Binder variants for the oxygen regulatory protein NreC

The target is oxygen regulatory protein NreC from Ignavibacteriota: MKTQTIKILVADDHTLFRQGIIKLLEEHKEYEVIAEAENGKDLIEKYFNHCPDIILTDIAMPELTGIQAVEEILKRDRNSKALFLSMYDTEEYVYQVLKSGGMGLVNKNILDEELIYAISKICNGEKYFGKNWTEANLSLLFQNFEEKFSEETKHSIDLNFREEQILQMIIDGYTSKEIADKMFLSKKTIDYYRSNLLRKFDIKTQIELVKCGIWYFSKRDSEGV

The starting minibinder: SFKEVVAEVLDEFKRQGDEELRRDIYQEFFRFERRLKAEGFSKEETERRLEVKIRELLAKIRQ

Predicted complex (target, then binder):
Amino acid sequence: MKTQTIKILVADDHTLFRQGIIKLLEEHKEYEVIAEAENGKDLIEKYFNHCPDIILTDIAMPELTGIQAVEEILKRDRNSKALFLSMYDTEEYVYQVLKSGGMGLVNKNILDEELIYAISKICNGEKYFGKNWTEANLSLLFQNFEEKFSEETKHSIDLNFREEQILQMIIDGYTSKEIADKMFLSKKTIDYYRSNLLRKFDIKTQIELVKCGIWYFSKRDSEGV
Amino acid sequence: SFKEVVAEVLDEFKRQGDEELRRDIYQEFFRFERRLKAEGFSKEETERRLEVKIRELLAKIRQ
Repeated sequence: MKTQTIKILVADDHTLFRQGIIKLLEEHKEYEVIAEAENGKDLIEKYFNHCPDIILTDIAMPELTGIQAVEEILKRDRNSKALFLSMYDTEEYVYQVLKSGGMGLVNKNILDEELIYAISKICNGEKYFGKNWTEANLSLLFQNFEEKFSEETKHSIDLNFREEQILQMIIDGYTSKEIADKMFLSKKTIDYYRSNLLRKFDIKTQIELVKCGIWYFSKRDSEGV
Repeated sequence: SFKEVVAEVLDEFKRQGDEELRRDIYQEFFRFERRLKAEGFSKEETERRLEVKIRELLAKIRQ
């Protein structure tokens, strides 16, 4: 093909950030943003209507997460290519993206040439999770998390509905004050739930809680389908 | 107009080169937009309020 643009679907419920990605991409003649989505359900619809070459999606979106949407798309189109964007790029997020069938993860905080490089790699069929990730250590990471969670299934973590709601909002990046306002509870009550969640997961930090929460919902979703 | 102010602030981020400030501003605007949607504001009203907030930021950055 002599001249062919790479057709991109951008999914993010952050209006300012989404427009920033689009503007960055449009500075490169090889890229064309052909559709935008603001939630996971919209992402699935737009994907099949527009047939993009690559999806750029946030992990945390309303209605349906970016991970859930990509999993659904891959069930119907195994050639789908997805690059995830997140404020966090820890090993747990890398594992979640790998488990979903996604091909990459880029930190939202450093969106410049790295994003452009990641898109190029993924369009060529390669994975990109940052400069420190190789195919070998991605495989090792995936194996280690699979073994860890397999061993930990016998210590079933049982969360009630209220705890799951709060955990989901923590993963989505809401502060305790924002969660409290949304649930009509005090910030002190939300802080109590956060402490209780730390105890249930047997962890000590809020960073660890986000990690465990992503794992918890991934495990629950695969078992409940 | 909304797209115009977004373009202006993105150009300003590029000129400033302050990655930490940009990240903090994205986080603030993300939380603000999410709150408006949770309160039931329409897409149009949410964008209008975002535009106002962006214009205030631009004025502050430019002195």

All structures and binding outcomes here are computed predictions, not measurements.

What's the effect of the binder change Arg34Asp on binding?

Prediction: Positive. Arg34, in helix 2, has no steady partner, whereas aspartate hydrogen-bonds to target His14. Binder Phe30 also gains contact with target Met87. These gains may outweigh the repulsion from nearby target Asp13. This design becomes the incumbent, the best so far and the base for further changes.

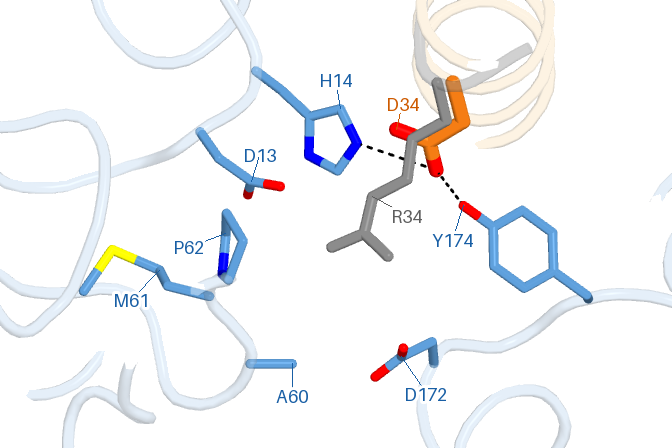
Arg34Asp near target Asp13 and His14, with the old side chain gray, the new one orange and target residues blue. Dashes in these pictures mark polar contacts in a single prediction; the description keeps to bonds found in a majority of the models.

Is Glu33Asp expected to increase the binder's affinity?

Prediction: No; a large decrease is expected. In helix 2, Glu33 rests against target His14 and Thr15 and hydrogen-bonds to the threonine's backbone and side chain. With aspartate, the binder cannot be placed reliably. The charge is unchanged, so the shorter side chain probably lacks the reach.

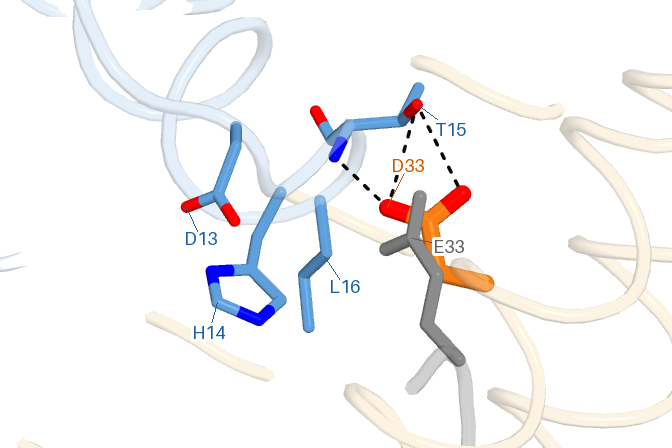
Glu33Asp beside target His14 and Thr15.

Does Leu10Gln undermine what the incumbent already does well?

Prediction: No, it keeps pace. Leu10, in helix 1, lies against target Gly20 and Lys23. Glutamine keeps only the glycine contact, but a new salt bridge from binder Arg22 to target Asp112 may compensate. The incumbent retains leucine.

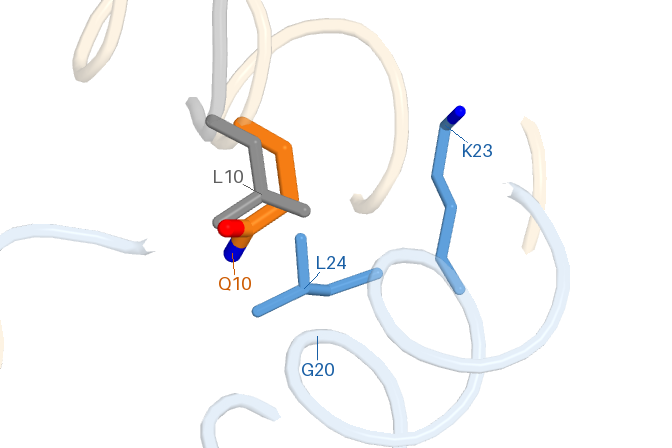
Leu10Gln with target Gly20, Lys23 and Leu24.

True or false: Phe2Leu strengthens binding to the target.

Prediction: False; binding gets weaker. Early in helix 1, Phe2 covers target Thr15 and Gln19, while leucine only grazes Thr15. The broad ring seems to span this surface better.

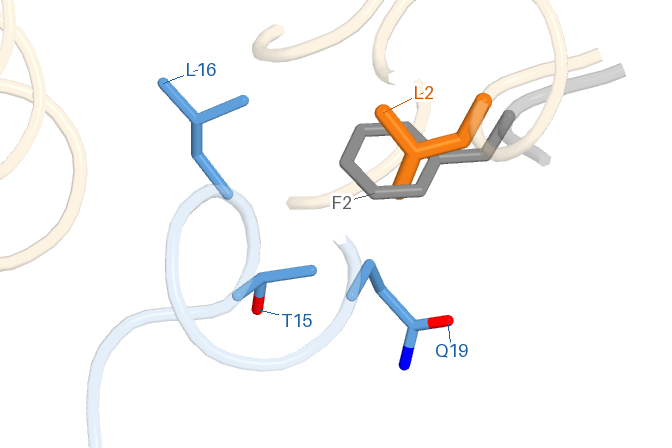
Phe2Leu facing target Thr15, Leu16 and Gln19.

Tighter or looser binding after Lys37Arg?

Prediction: Looser. Lys37, in helix 2, hydrogen-bonds to the backbone of target Asp13. Arginine forms a salt bridge with that residue instead, while binder Phe2, Arg22 and Arg23 each lose contact elsewhere. Its bulkier tip may shift the fit.

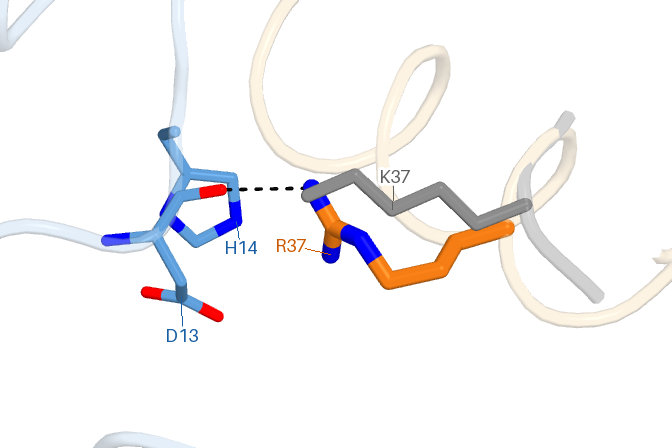
Lys37Arg next to target Asp13 and His14.

Which bin does Lys14Tyr belong in: stronger binder, weaker binder, or no change?

Prediction: Weaker binder, by a wide margin. Lys14 links helix 1 to target Glu27 through a salt bridge, and neutral tyrosine finds no lasting partner. Losing the charge pair is the likely cause.

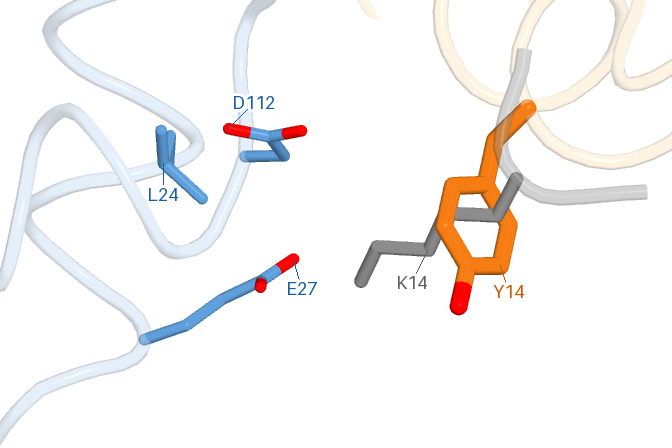
Lys14Tyr with target Leu24, Glu27 and Asp112.

How does Arg22Gln affect binding?

Prediction: Negatively. Arg22, in helix 2, leans on target Asn109, but glutamine merely brushes the target loop from Asn109 to Leu111. This site appears to prefer arginine's length, and perhaps its charge.

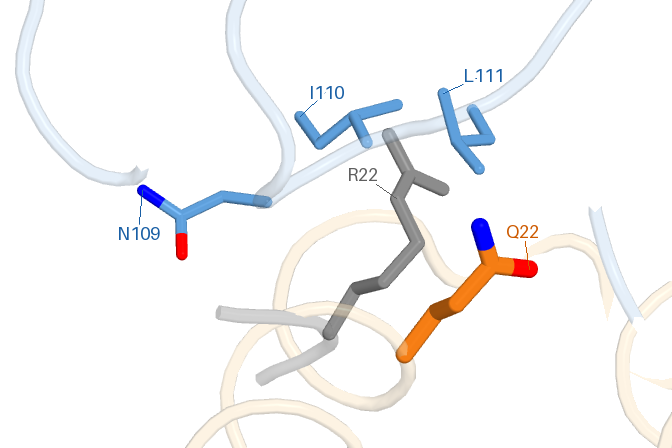
Arg22Gln beside target Asn109, Ile110 and Leu111.

Should Ile54Met be expected to raise affinity?

Prediction: No; a decrease is expected. Both side chains reach from helix 3 to target Leu16. Binder Phe2 loses touch with target Gln19, but the contacts do not clearly explain the decline.

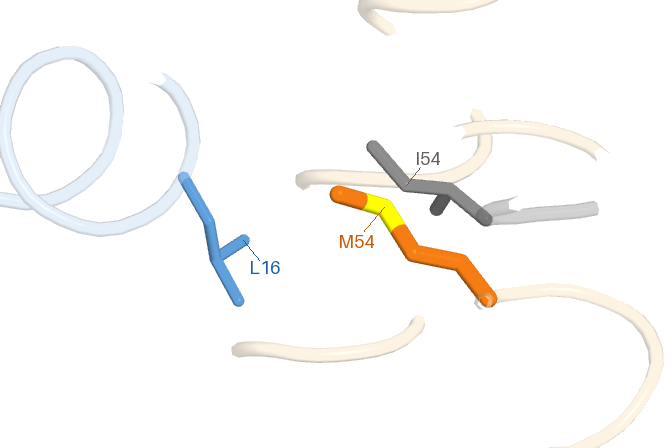
Ile54Met near target Leu16.

Does Ala7Trp undermine the incumbent's hold on the target?

Prediction: Yes, it undermines it. Ala7, in helix 1, scarcely reaches target Lys23. Tryptophan presses against it, but the binder gives up packing at target Gln19, Met87 and Asn109. The large ring may buy local contact at the expense of the overall fit.

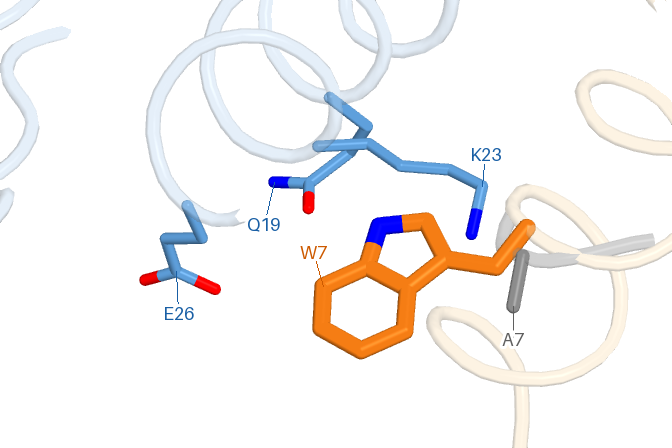
Ala7Trp near target Gln19, Lys23 and Glu26, with the old binder overlaid on the new pose.

True or false: Arg22Tyr improves binding.

Prediction: False; binding gets much weaker. Tyrosine settles against target Leu111, whereas arginine meets target Asn109. As with glutamine, a neutral side chain seems a poor substitute for a long, flexible, positive one.

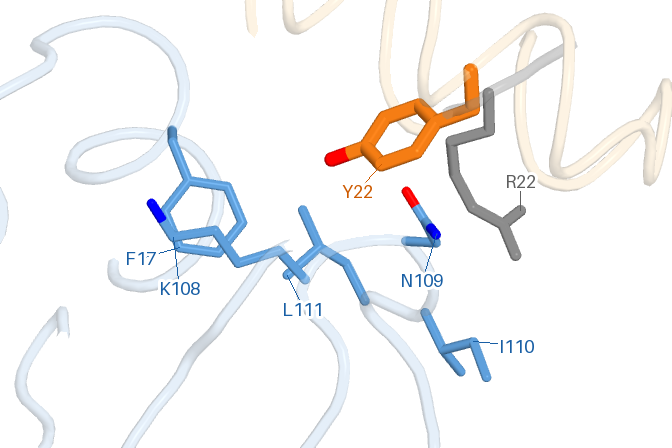
Arg22Tyr alongside target Asn109 and Leu111.

Is binding tighter or looser with Arg22Pro?

Prediction: Far looser. The contact with target Asn109 disappears, and proline makes no stable one of its own. Lacking a backbone amide hydrogen, it may also disturb helix 2.

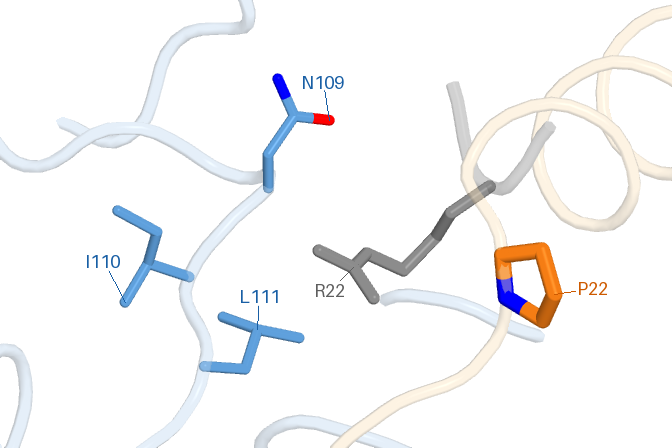
Arg22Pro opposite target Asn109, Ile110 and Leu111.

Stronger binder, weaker binder, or no change: where does Lys43Glu fall?

Prediction: A much weaker binder. Lys43, in helix 3, forms a salt bridge with target Glu38 while sitting near the positive target Arg18. Glutamate reverses this, attracting Arg18 and repelling Glu38. The pairing with Glu38 appears to matter more.

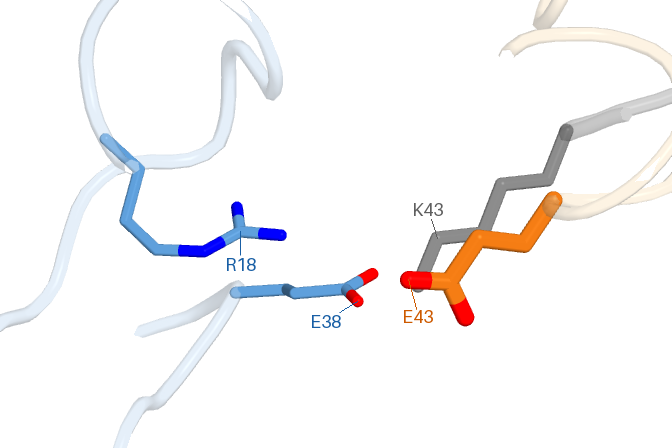
Lys43Glu with target Arg18 and Glu38.

What's the effect of Glu19Arg on binding?

Prediction: Positive. Glu19, in helix 2, only skims target Asn109. Arginine hydrogen-bonds to it, partly through backbone, and lies along both it and target Leu111. Binder Arg22 also gains a hydrogen bond to the backbone of target Ile110 and a salt bridge with target Asp112. Extra reach and positive charge plausibly suit this loop and its acidic neighbors. The new incumbent carries Glu19Arg/Arg34Asp.

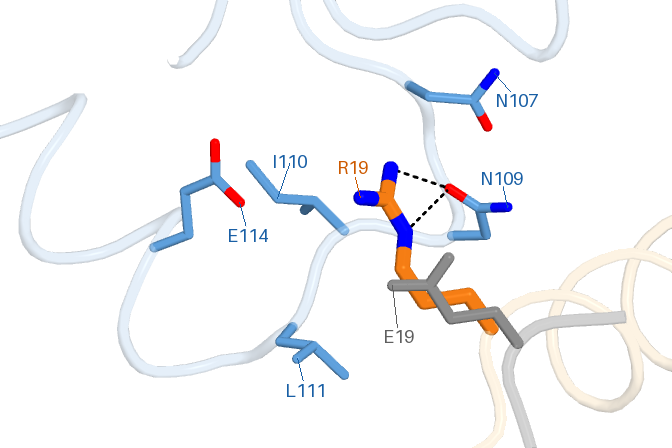
Glu19Arg beside target Asn109, Leu111 and Glu114.

Is Phe30Leu expected to increase affinity for the target?

Prediction: No; a steep drop is expected. From helix 2, Phe30 nestles among target His14, Phe17, Met87 and Lys108. Leucine reaches only His14, and binder Arg19 loses its hold on target Asn109. Filling this site probably takes the larger aromatic ring.

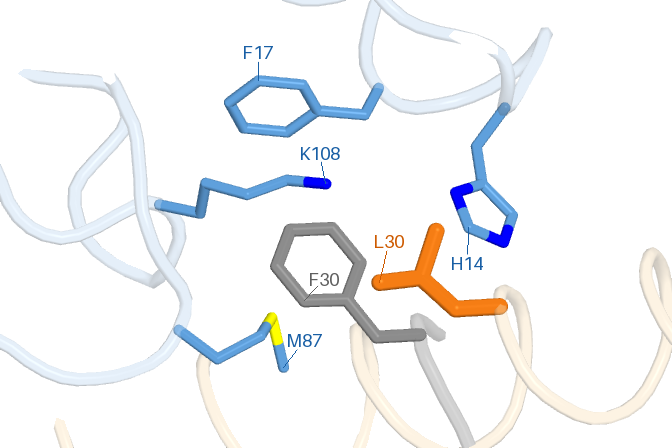
Phe30Leu among target His14, Phe17, Met87 and Lys108.

Does Glu33Leu undermine what the incumbent does well?

Prediction: Yes, severely. Leucine cannot supply glutamate's hydrogen bonds to target Thr15, and the binder's placement becomes uncertain. Taken with the aspartate design, this suggests a need for both length and a hydrogen-bond acceptor.

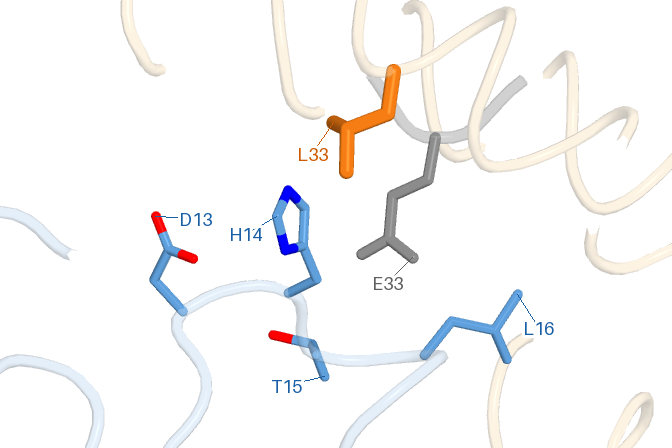
Glu33Leu facing target His14 and Thr15.

True or false: Phe29Val strengthens binding.

Prediction: True, binding improves. Either residue at this helix 2 position touches target Leu16. With valine, binder Val9 and Ile54 also close in on that leucine, and binder Arg22 meets target Leu111, though binder Phe2 leaves target Gln19. Removing bulk may let the helices sit more snugly. The change joins the incumbent.

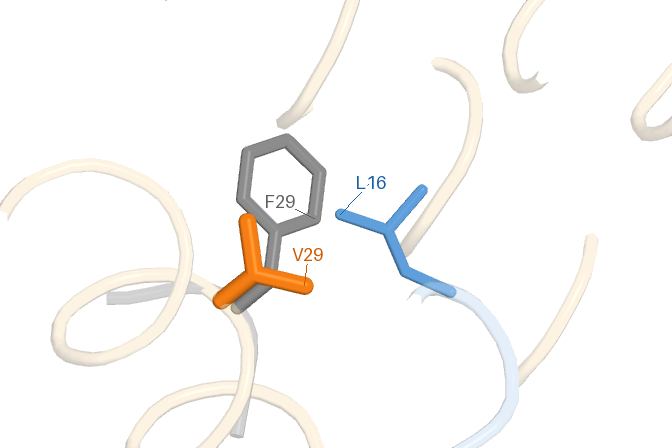
Phe29Val next to target Leu16.

Tighter or looser binding after Arg23Tyr?

Prediction: Neither, really. Arg23, in helix 2, rests on target Met87. Tyrosine does too, adding a hydrogen bond to its backbone and contact with target Asn109. Binder Gln27 loses its contact with that methionine, possibly offsetting the gains. Arginine stays.

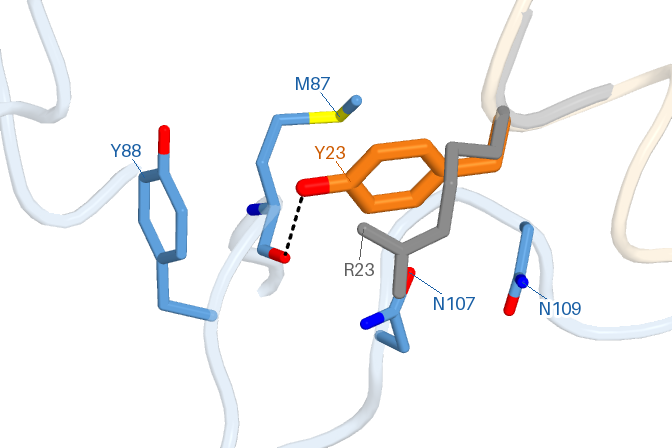
Arg23Tyr near target Met87 and Asn109, with the old binder superimposed on the new pose.

Does Phe2Thr sort as a stronger binder, a weaker binder, or no change?

Prediction: Weaker binder. Threonine trades the ring's packing against target Thr15 for a hydrogen bond to target Gln19. As with leucine, the smaller side chain apparently covers too little surface.

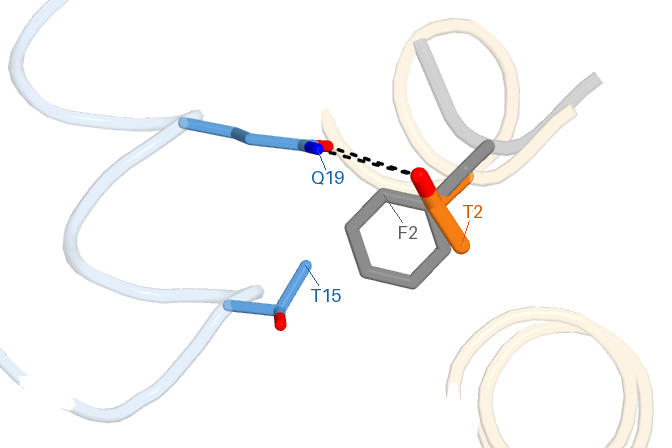
Phe2Thr near target Thr15 and Gln19, with the old binder laid over the new pose.

The best design overall is Glu19Arg/Phe29Val/Arg34Asp, predicted to bind far better than the start, with a confidently modelled interface: SFKEVVAEVLDEFKRQGDRELRRDIYQEVFRFEDRLKAEGFSKEETERRLEVKIRELLAKIRQ

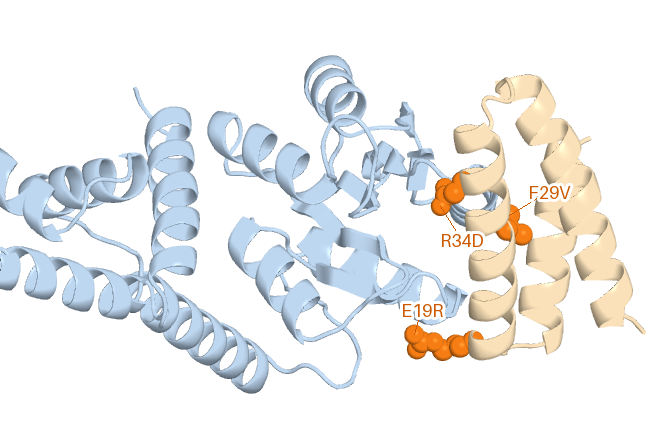
The final complex, with the target pale blue, the binder pale orange and the Glu19Arg/Phe29Val/Arg34Asp side chains as orange spheres.

What does this target want from a binder?

The predictions favor an interface centered on helix 2. They call for glutamate at position 33 to hydrogen-bond with target Thr15, phenylalanine at 30 to fill the site by target Phe17 and Met87, and arginines at 19 and 22 for the target's Asn109 loop. They also prefer compact valine at 29 against target Leu16, aspartate at 34 for target His14, and lysine at 37 for the backbone of target Asp13. On the other helices, they favor lysines at 14 and 43, paired with target Glu27 and Glu38 respectively, plus phenylalanine at 2 and isoleucine at 54.

Glutamine at 10 and tyrosine at 23 appear tolerated. The largest predicted losses come from shortening binder Glu33 or making it hydrophobic, shrinking Phe30, breaking the salt bridges of Lys14 or Lys43, and putting tyrosine or proline at 22. Tryptophan at 7 is also disfavored, despite its added local contact.